# Fitting a minibinder to a Triparma Cx9C protein

A tryptophan, with its broad, flat indole ring, sits on a helix near the start of our target, the IMS import disulfide relay-system CHCH-CHCH-like Cx9C domain-containing protein from Triparma. Facing it is a helical minibinder of 94 residues. Every structure and binding outcome here is computed rather than measured.

Target sequence: MSSISSDSLWAFVKISRVTCSDQNLSFLKCKNESEDPSSCLSQGSAVTNCYDRKYAELIASPCAPAFSAYEKCVTDKRGIYRECRDLQDKLMECAKENKVL

Starting binder: MKKLFKLVKKLAKKVGNEQLLIQFDKVSEAIERGKGEDFEEIAPLLLILVSLVDKLESQIKSNPDFSEEVKKEFKEAKKYKNELLKKLIKSKNN

A model of the two together, with the target as the first chain:
């Protein structure tokens, strides 16, 4: 988490929903079953570690330029996704082709 | 959400956890960029936030020397986290 900028964290959200869904679900189930934060620390770390690992895979892949273009677009549009939809679609297609998804 | 961000950053400073403060800064800014989106779209960032708040709570509970002010402020932050967690659980079940 500390090496990823806030711009990159935001831009990666849609990919993370696919690539880290198991970790997200496991953490949420743990939190639903226990109120003690120490009981779910490993599942919480799994969420952040998955985000870090999958981000690193994406930027090391041939899809890095597509991610950079999408990140710049959503940053410039202040979160207005609709104006960056074409770049988002290209990024998702690249990620599928390169098995990052 | 702004109240939770303010409290957890303040608490991270008070307990001397600079790494956690950096992480709260980054994730809170990312969530603010997504403020106009559906709750489900930003849920992965919200789960990261909940994970970080859990780490802060564990640090506070493991050190009995922290002041009553720190414990009181965390109790309020925990209230906002629990409200957020309720919404995350409800959203998943729908």
């Amino acid at each position: 988490m500390s090496s990823i900028s806030s711009d990159s964290l935001w831009a990666f959200v849609k990919i993370s929903r696919v690539t880290c869904s198991d970790q997200n679900l496991s953490f949420l189930k743990c939190k639903n079953e226990s109120e003690d934060p120490s009981s779910c620390l490993s599942q919480g770390s799994a969420v952040t570690n998955c985000y870090d690992r999958k981000y690193a895979e994406l930027i090391a892949s041939p899809c890095a330029p597509a991610f950079s273009a999408y990140e710049k677009c959503v940053t410039d549009k202040r979160g207005i996704y609709r104006e960056c939809r074409d770049l988002q679609d290209k990024l998702m297609e690249c990620a599928k082709e390169n098995k990052v998804l | 959400m702004k109240k939770l961000f303010k409290l957890v950053k303040k608490l991270a400073k008070k307990v001397g956890n600079e790494q956690l403060l950096i992480q709260f800064d980054k994730v809170s800014e990312a969530i603010e960029r997504g403020k106009g989106e559906d709750f489900e779209e930003i849920a992965p960032l919200l789960l990261i936030l909940v994970s970080l708040v859990d780490k802060l709570e564990s640090q506070i509970k493991s050190n009995p020397d922290f002041s009553e002010e720190v414990k009181k402020e965390f109790k309020e932050a925990k209230k906002y986290k629990n409200e957020l967690l309720k919404k995350l659980i409800k959203s998943k079940n729908n």

The binder's second helix lies against the target's N-terminal stretch, including Trp10. Its third runs past the target's Val13, Phe27 and Pro37, and its fourth reaches the target's Leu28. Each trial edits the template, meaning the best binder so far, and is judged against it.

## Trial 1: Position 23

With leucine in place of Gln23, the binder probably binds about as strongly as the template. This second-helix glutamine rests against the target's Met1, and leucine also reaches Ser2. The extra contact makes no clear difference, and glutamine stays.

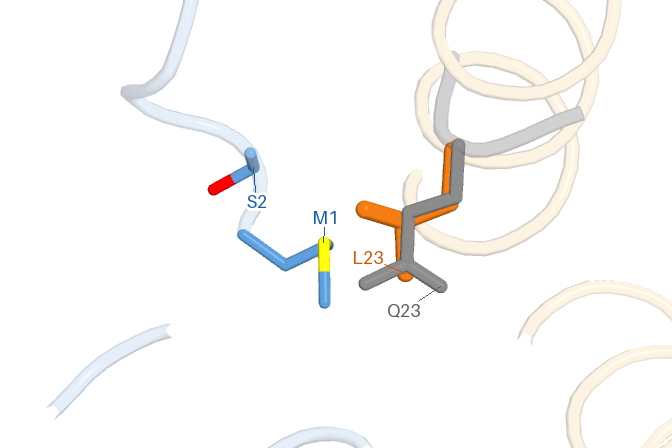
Leucine in place of Gln23 beside the target's Met1 and Ser2, with the old side chain gray, the new one orange and target residues blue. The close-ups each come from a single predicted structure, whose polar contacts are dashed; the text goes by what most predictions agree on, which may be fewer bonds.

## Trial 2: Position 18

For proline in place of Glu18, the predicted outcome is a wash. Neither residue makes lasting contact with the target from this spot in the second helix. Binder Lys26 picks up the target's Ile4, but the template stands.

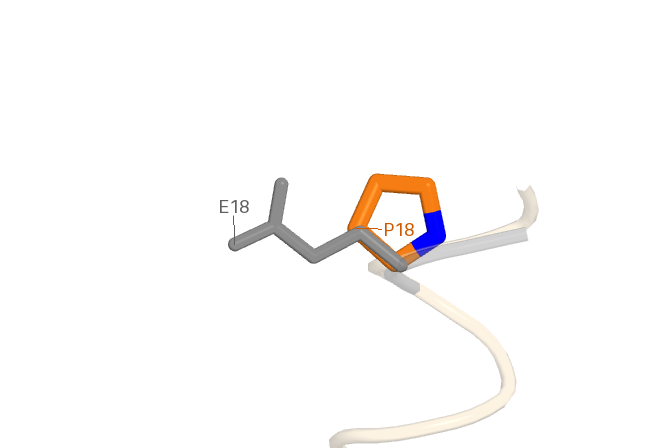
Proline in place of Glu18, with no target residue near enough to draw.

## Trial 3: Positions 37, 57 and 89

Isoleucine in place of Glu37, proline in place of Glu57 and leucine in place of Ile89 together compute as negative for binding, and are dropped. Each keeps its target partners: Trp10 and Tyr81, Pro37, and Leu28 and Asn32, respectively. However, binder Glu41 loses its salt bridge to target Arg17, and binder Ser51 its hydrogen bond to the target's Gly44 backbone. Proline may distort the third helix, which carries both, though its effect is not isolated.

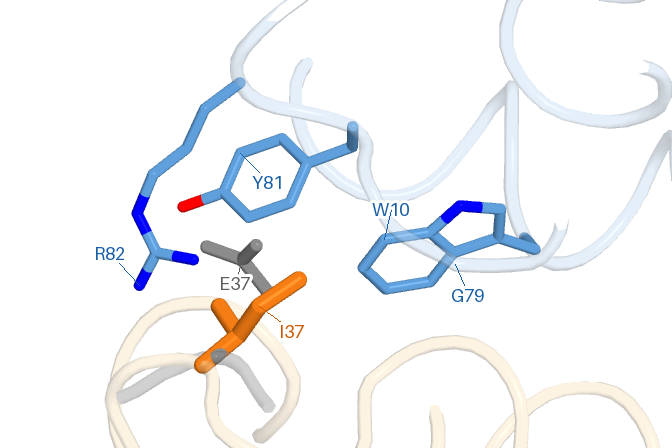
Isoleucine in place of Glu37, near the target's Trp10 and Tyr81.

## Trial 4: Position 19

Should glutamate be adopted in place of Gln19, the target is expected to be held about as tightly. The second-helix glutamine only grazes the target's Ser2, and glutamate finds no steady partner, so little seems at stake. The template is unchanged.

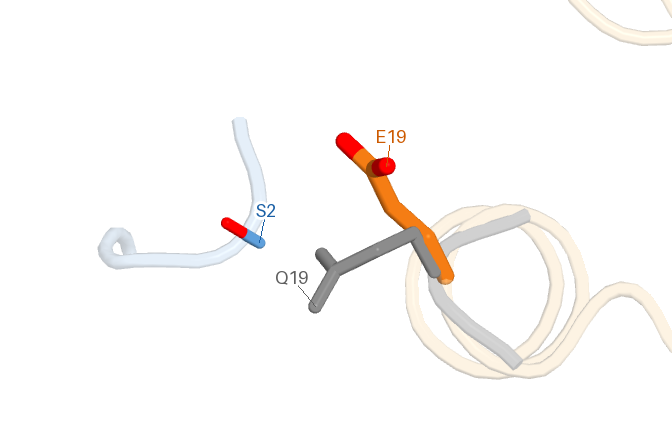
Glutamate in place of Gln19, near the target's Ser2.

## Trial 5: Position 30

Carrying arginine in place of Ala30, the binder forms a far weaker modelled interaction, and the edit is discarded. Alanine tucks against the target's Ser6, Leu9 and Trp10. Arginine gives up Leu9 but gains a salt bridge to Asp7 and a hydrogen bond to the Ser6 backbone. Meanwhile, binder Glu29 stops packing against Ser6, and binder Arg33 against Trp10. The long side chain likely crowds a snug spot, costing more than its new bonds repay.

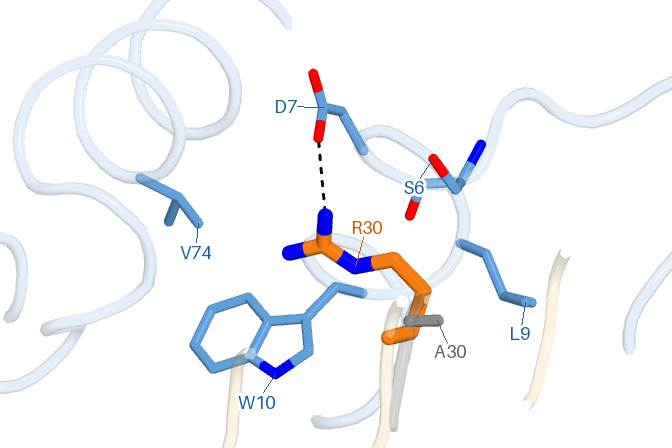
Arginine in place of Ala30, among the target's Ser6, Asp7, Leu9 and Trp10.

## Trial 6: Position 57

Tyrosine in place of Glu57 brings no real change in predicted affinity. Both lean on the target's Pro37 from the third helix. Binder Ser58 gains target Leu41 and binder Lys78 gains Pro37, without evident benefit, so glutamate remains.

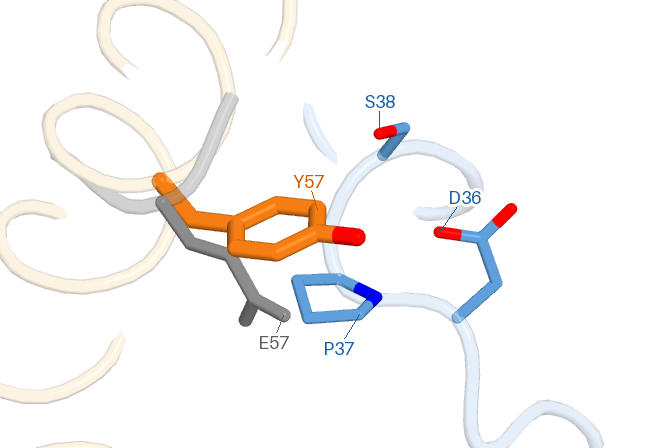
Tyrosine in place of Glu57, beside the target's Asp36, Pro37 and Ser38.

## Trial 7: Position 54

The variant with tyrosine in place of Asp54 is predicted to bind less strongly. This third-helix aspartate forms a salt bridge with the target's Lys31 and touches Pro37. Tyrosine trades those for packing on Phe27, Asn32 and Cys40. Losing the negative charge may matter especially because binder Lys81 also sits near that target lysine. Aspartate stays.

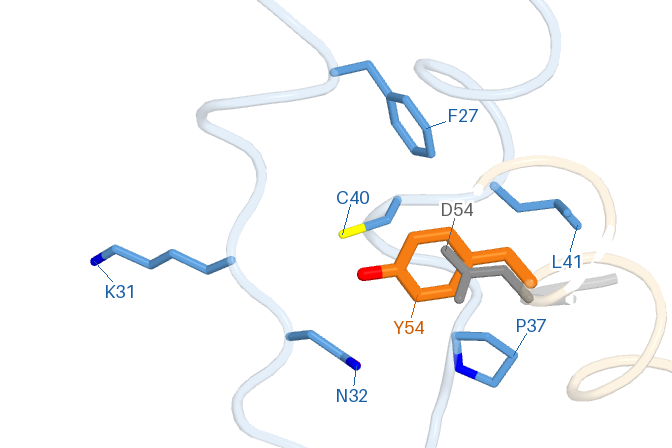
Tyrosine in place of Asp54, with the target's Phe27, Lys31, Asn32, Pro37 and Cys40.

## Trial 8: Position 92

With glutamate in place of Lys92, the computed result is roughly a draw. Both fourth-helix side chains lie on the target's Leu25 and Leu28, presumably through their carbon stems, which would explain the indifference to charge. The edit is not kept.

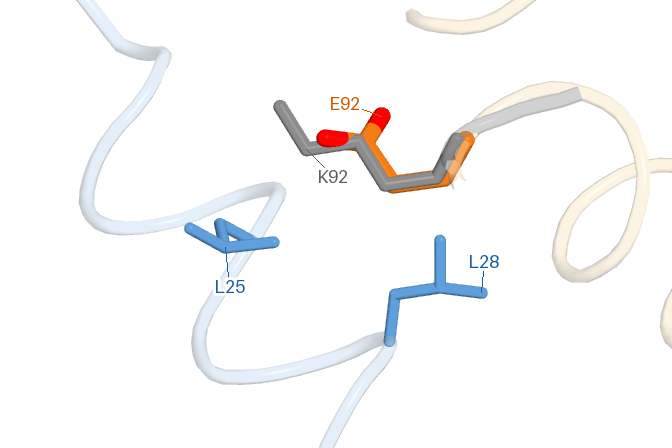
Glutamate in place of Lys92, beside the target's Leu25 and Leu28.

## Trial 9: Position 47

Alanine in place of Leu47 computes as a setback for binding. Leucine extends from the third helix to the target's Asn24, Phe27 and Leu28, whereas alanine only brushes Phe27. Binder Ser51 also loses its hydrogen bond to target Gly44. A methyl group seems too small for this space, and leucine is retained.

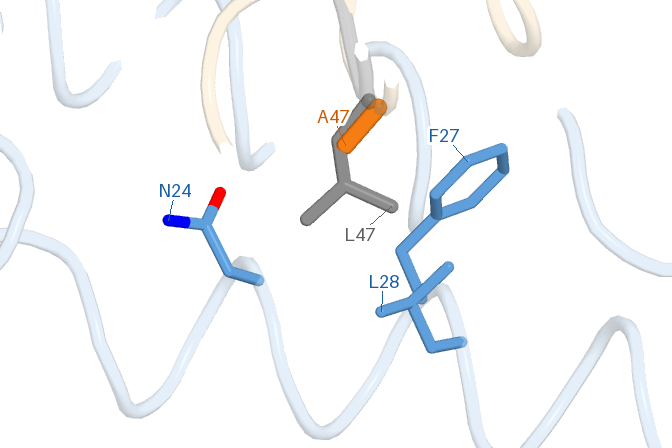
Alanine in place of Leu47, facing the target's Asn24, Phe27 and Leu28.

## Trial 10: Position 33

Put methionine in place of Arg33, and the target is predicted to be held more tightly. The second-helix arginine pairs with the target's Asp7 and packs on Trp10. Methionine surrenders the salt bridge but packs on both, while its backbone hydrogen-bonds to target Tyr81. Binder Leu45 also gains target Tyr51. A flexible, nonpolar chain may suit the indole's surroundings better than a charged one. This design becomes the template.

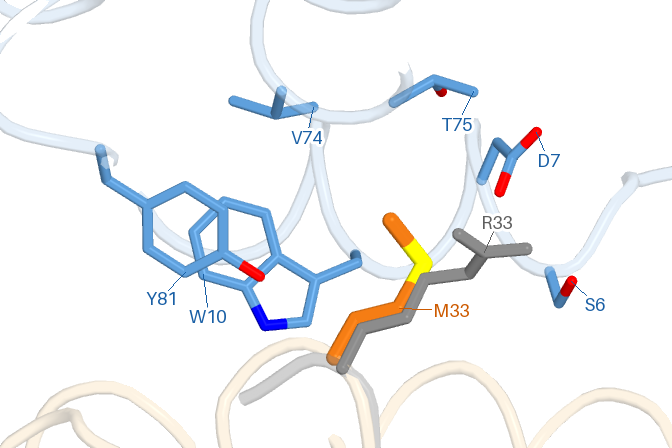
Methionine in place of Arg33, near the target's Asp7, Trp10 and Tyr81.

## Trial 11: Position 18

Carrying proline in place of Glu18, the new template makes a modelled interaction much like its current one. The position again has no steady target contact, and the edit is left behind.

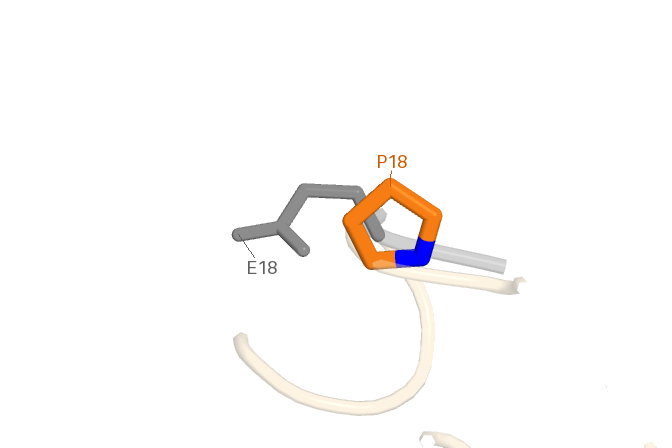
Proline in place of Glu18, with no target residue within drawing range.

## Trial 12: Position 47

Histidine in place of Leu47 leaves predicted affinity about level. It keeps the target's Asn24 and Leu28 but misses Phe27, while binder Leu88 closes on Leu28. The ring apparently supplies bulk that alanine lacked, though with no advantage over leucine, which stays.

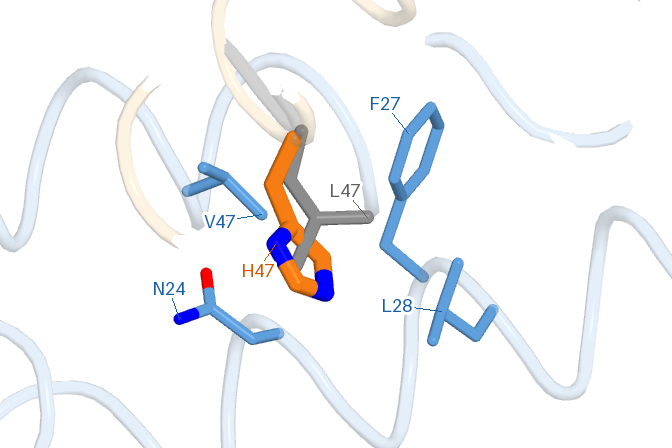
Histidine in place of Leu47, by the target's Asn24, Phe27 and Leu28.

## Trial 13: Positions 19, 30 and 57

With histidine in place of Gln19, leucine in place of Ala30 and aspartate in place of Glu57, the binder is expected to bind far less strongly. His19 has no steady partner, Leu30 keeps the target's Ser6, Leu9 and Trp10, and Asp57 keeps its Pro37. Yet binder Gln23 leaves target Met1, and binder Lys26 loses its hydrogen bond to target Ser2. Crowding at position 30 would echo the arginine result, but blame cannot be pinned on one edit. None is kept.

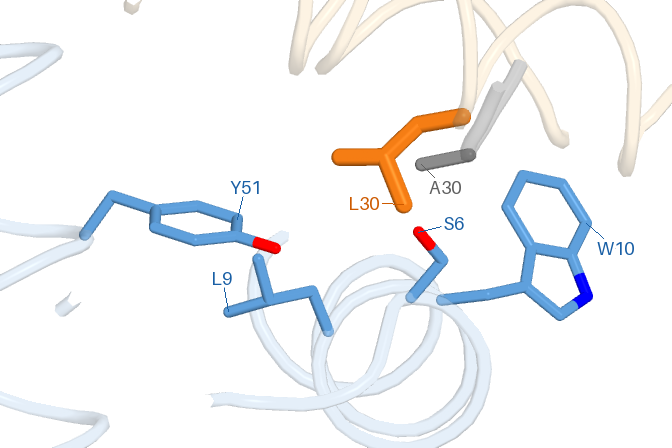
Leucine in place of Ala30, against the target's Ser6, Leu9 and Trp10.

## Trial 14: Positions 45, 47 and 61

For histidine in place of Leu45, proline in place of Leu47 and asparagine in place of Lys61, the predicted outcome is a loss. His45 keeps the target's Leu9, Trp10 and Val13 but drops Tyr51, and Pro47 retains only Asn24. Position 61 skims the target's Pro37 either way. Thinner hydrophobic packing and a proline inside the third helix could both contribute. The template stands.

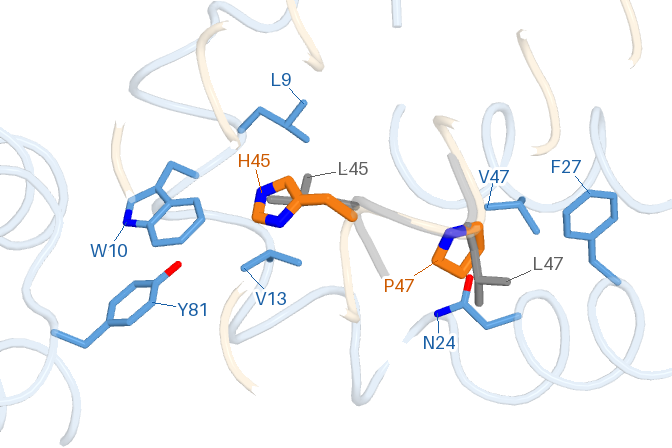
Histidine in place of Leu45 and proline in place of Leu47, near the target's Trp10, Val13, Asn24 and Phe27.

## Trial 15: Position 37

Glutamine in place of Glu37 computes as essentially flat for binding. This loop residue lies on the target's Trp10 in either form, suggesting its charge matters little. Glutamate remains.

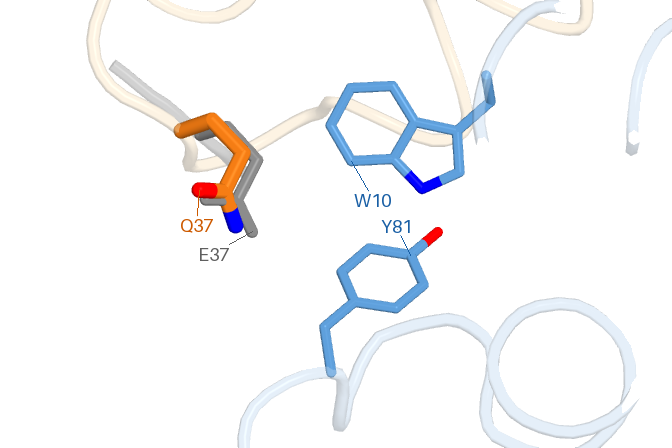
Glutamine in place of Glu37, beside the target's Trp10 and Tyr81.

## Trial 16: Positions 23, 58 and 92

Given leucine in place of Gln23, isoleucine in place of Ser58 and alanine in place of Lys92, the binder is expected to hold the target more tightly. Leu23 adds the target's Ser2 to Met1. Where serine hardly reached target Leu41, Ile58 packs on both it and Pro37. Ala92 largely lets go of target Leu28. Leu23 alone was neutral earlier, so the new hydrophobic contact at 58 is a plausible but unproven explanation. All three edits enter the template.

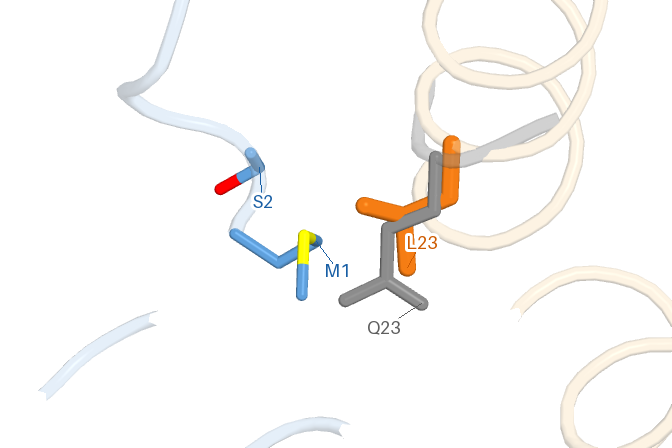
Leucine in place of Gln23, next to the target's Met1 and Ser2.

## Trial 17: Positions 47, 88 and 89

Carrying methionine in place of Leu47, proline in place of Leu88 and phenylalanine in place of Ile89, the binder makes a weaker predicted interaction. Met47 preserves leucine's partners. Pro88 loses a faint touch on the target's Leu28, and Phe89 keeps Leu28 but drops Asn32. Proline may unsettle the fourth helix, though the edits cannot be separated. The set is discarded.

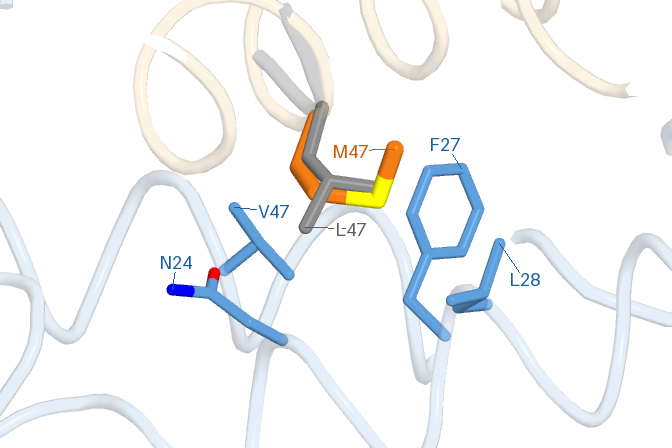
Methionine in place of Leu47, facing the target's Asn24, Phe27 and Leu28.

## Trial 18: Positions 33, 45 and 92

Phenylalanine in place of Met33, methionine in place of Leu45 and isoleucine in place of Ala92 bring a large loss of predicted affinity. Phe33 adds the target's Ser6 but loses the backbone hydrogen bond to Tyr81. Met45 keeps target Val13 and Tyr51, and Ile92 gains target Leu25 and Leu28. Binder Ala30, however, loses target Ser6 and Leu9, and binder Leu47 loses Phe27. The rigid ring might prop the helices apart, but no variant tests it alone. These edits are dropped.

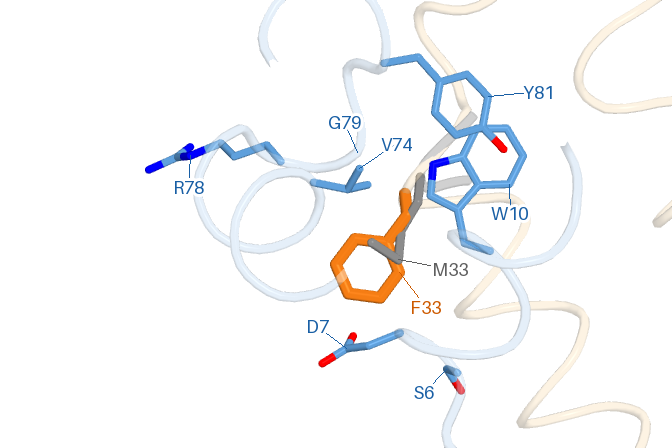
Phenylalanine in place of Met33, near the target's Ser6, Asp7, Trp10 and Tyr81.

## What this target wants

The best design comes from trial 16 and carries Leu23, Met33, Ile58 and Ala92. Its interface is confidently modelled, and it is predicted to bind far better than the starting binder.

Final binder: MKKLFKLVKKLAKKVGNEQLLILFDKVSEAIEMGKGEDFEEIAPLLLILVSLVDKLEIQIKSNPDFSEEVKKEFKEAKKYKNELLKKLIKSANN

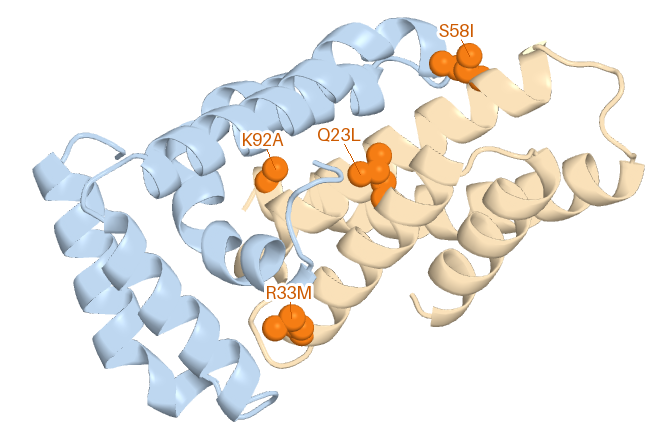
The final complex, with the target pale blue, the binder pale orange and side chains that differ from the start as orange spheres.

Around the target's Trp10, the predictions favor a small alanine at binder position 30 and a flexible, nonpolar methionine at 33. On the third helix they favor bulk at 47, whether leucine or histidine, and aspartate at 54 to meet the target's Lys31. Isoleucine at 58, against the target's Pro37 and Leu41, looks useful, though it was tested only alongside other edits.

Binder Ile42, Pro44, Leu45, Ile48 and Val50 supply further nonpolar packing, while Lys26, Glu29, Glu41 and Ser51 make polar links. None was edited alone, so their importance is inferred from the model. Binder positions 18, 19, 23, 37, 57 and 92 tolerated the single edits tried.

The predictions argue against enlarging binder position 30, shrinking 47 to alanine or trading the salt bridge at 54 for an aromatic ring. New prolines in the third or fourth helix also deserve caution, as every combination containing one fared worse.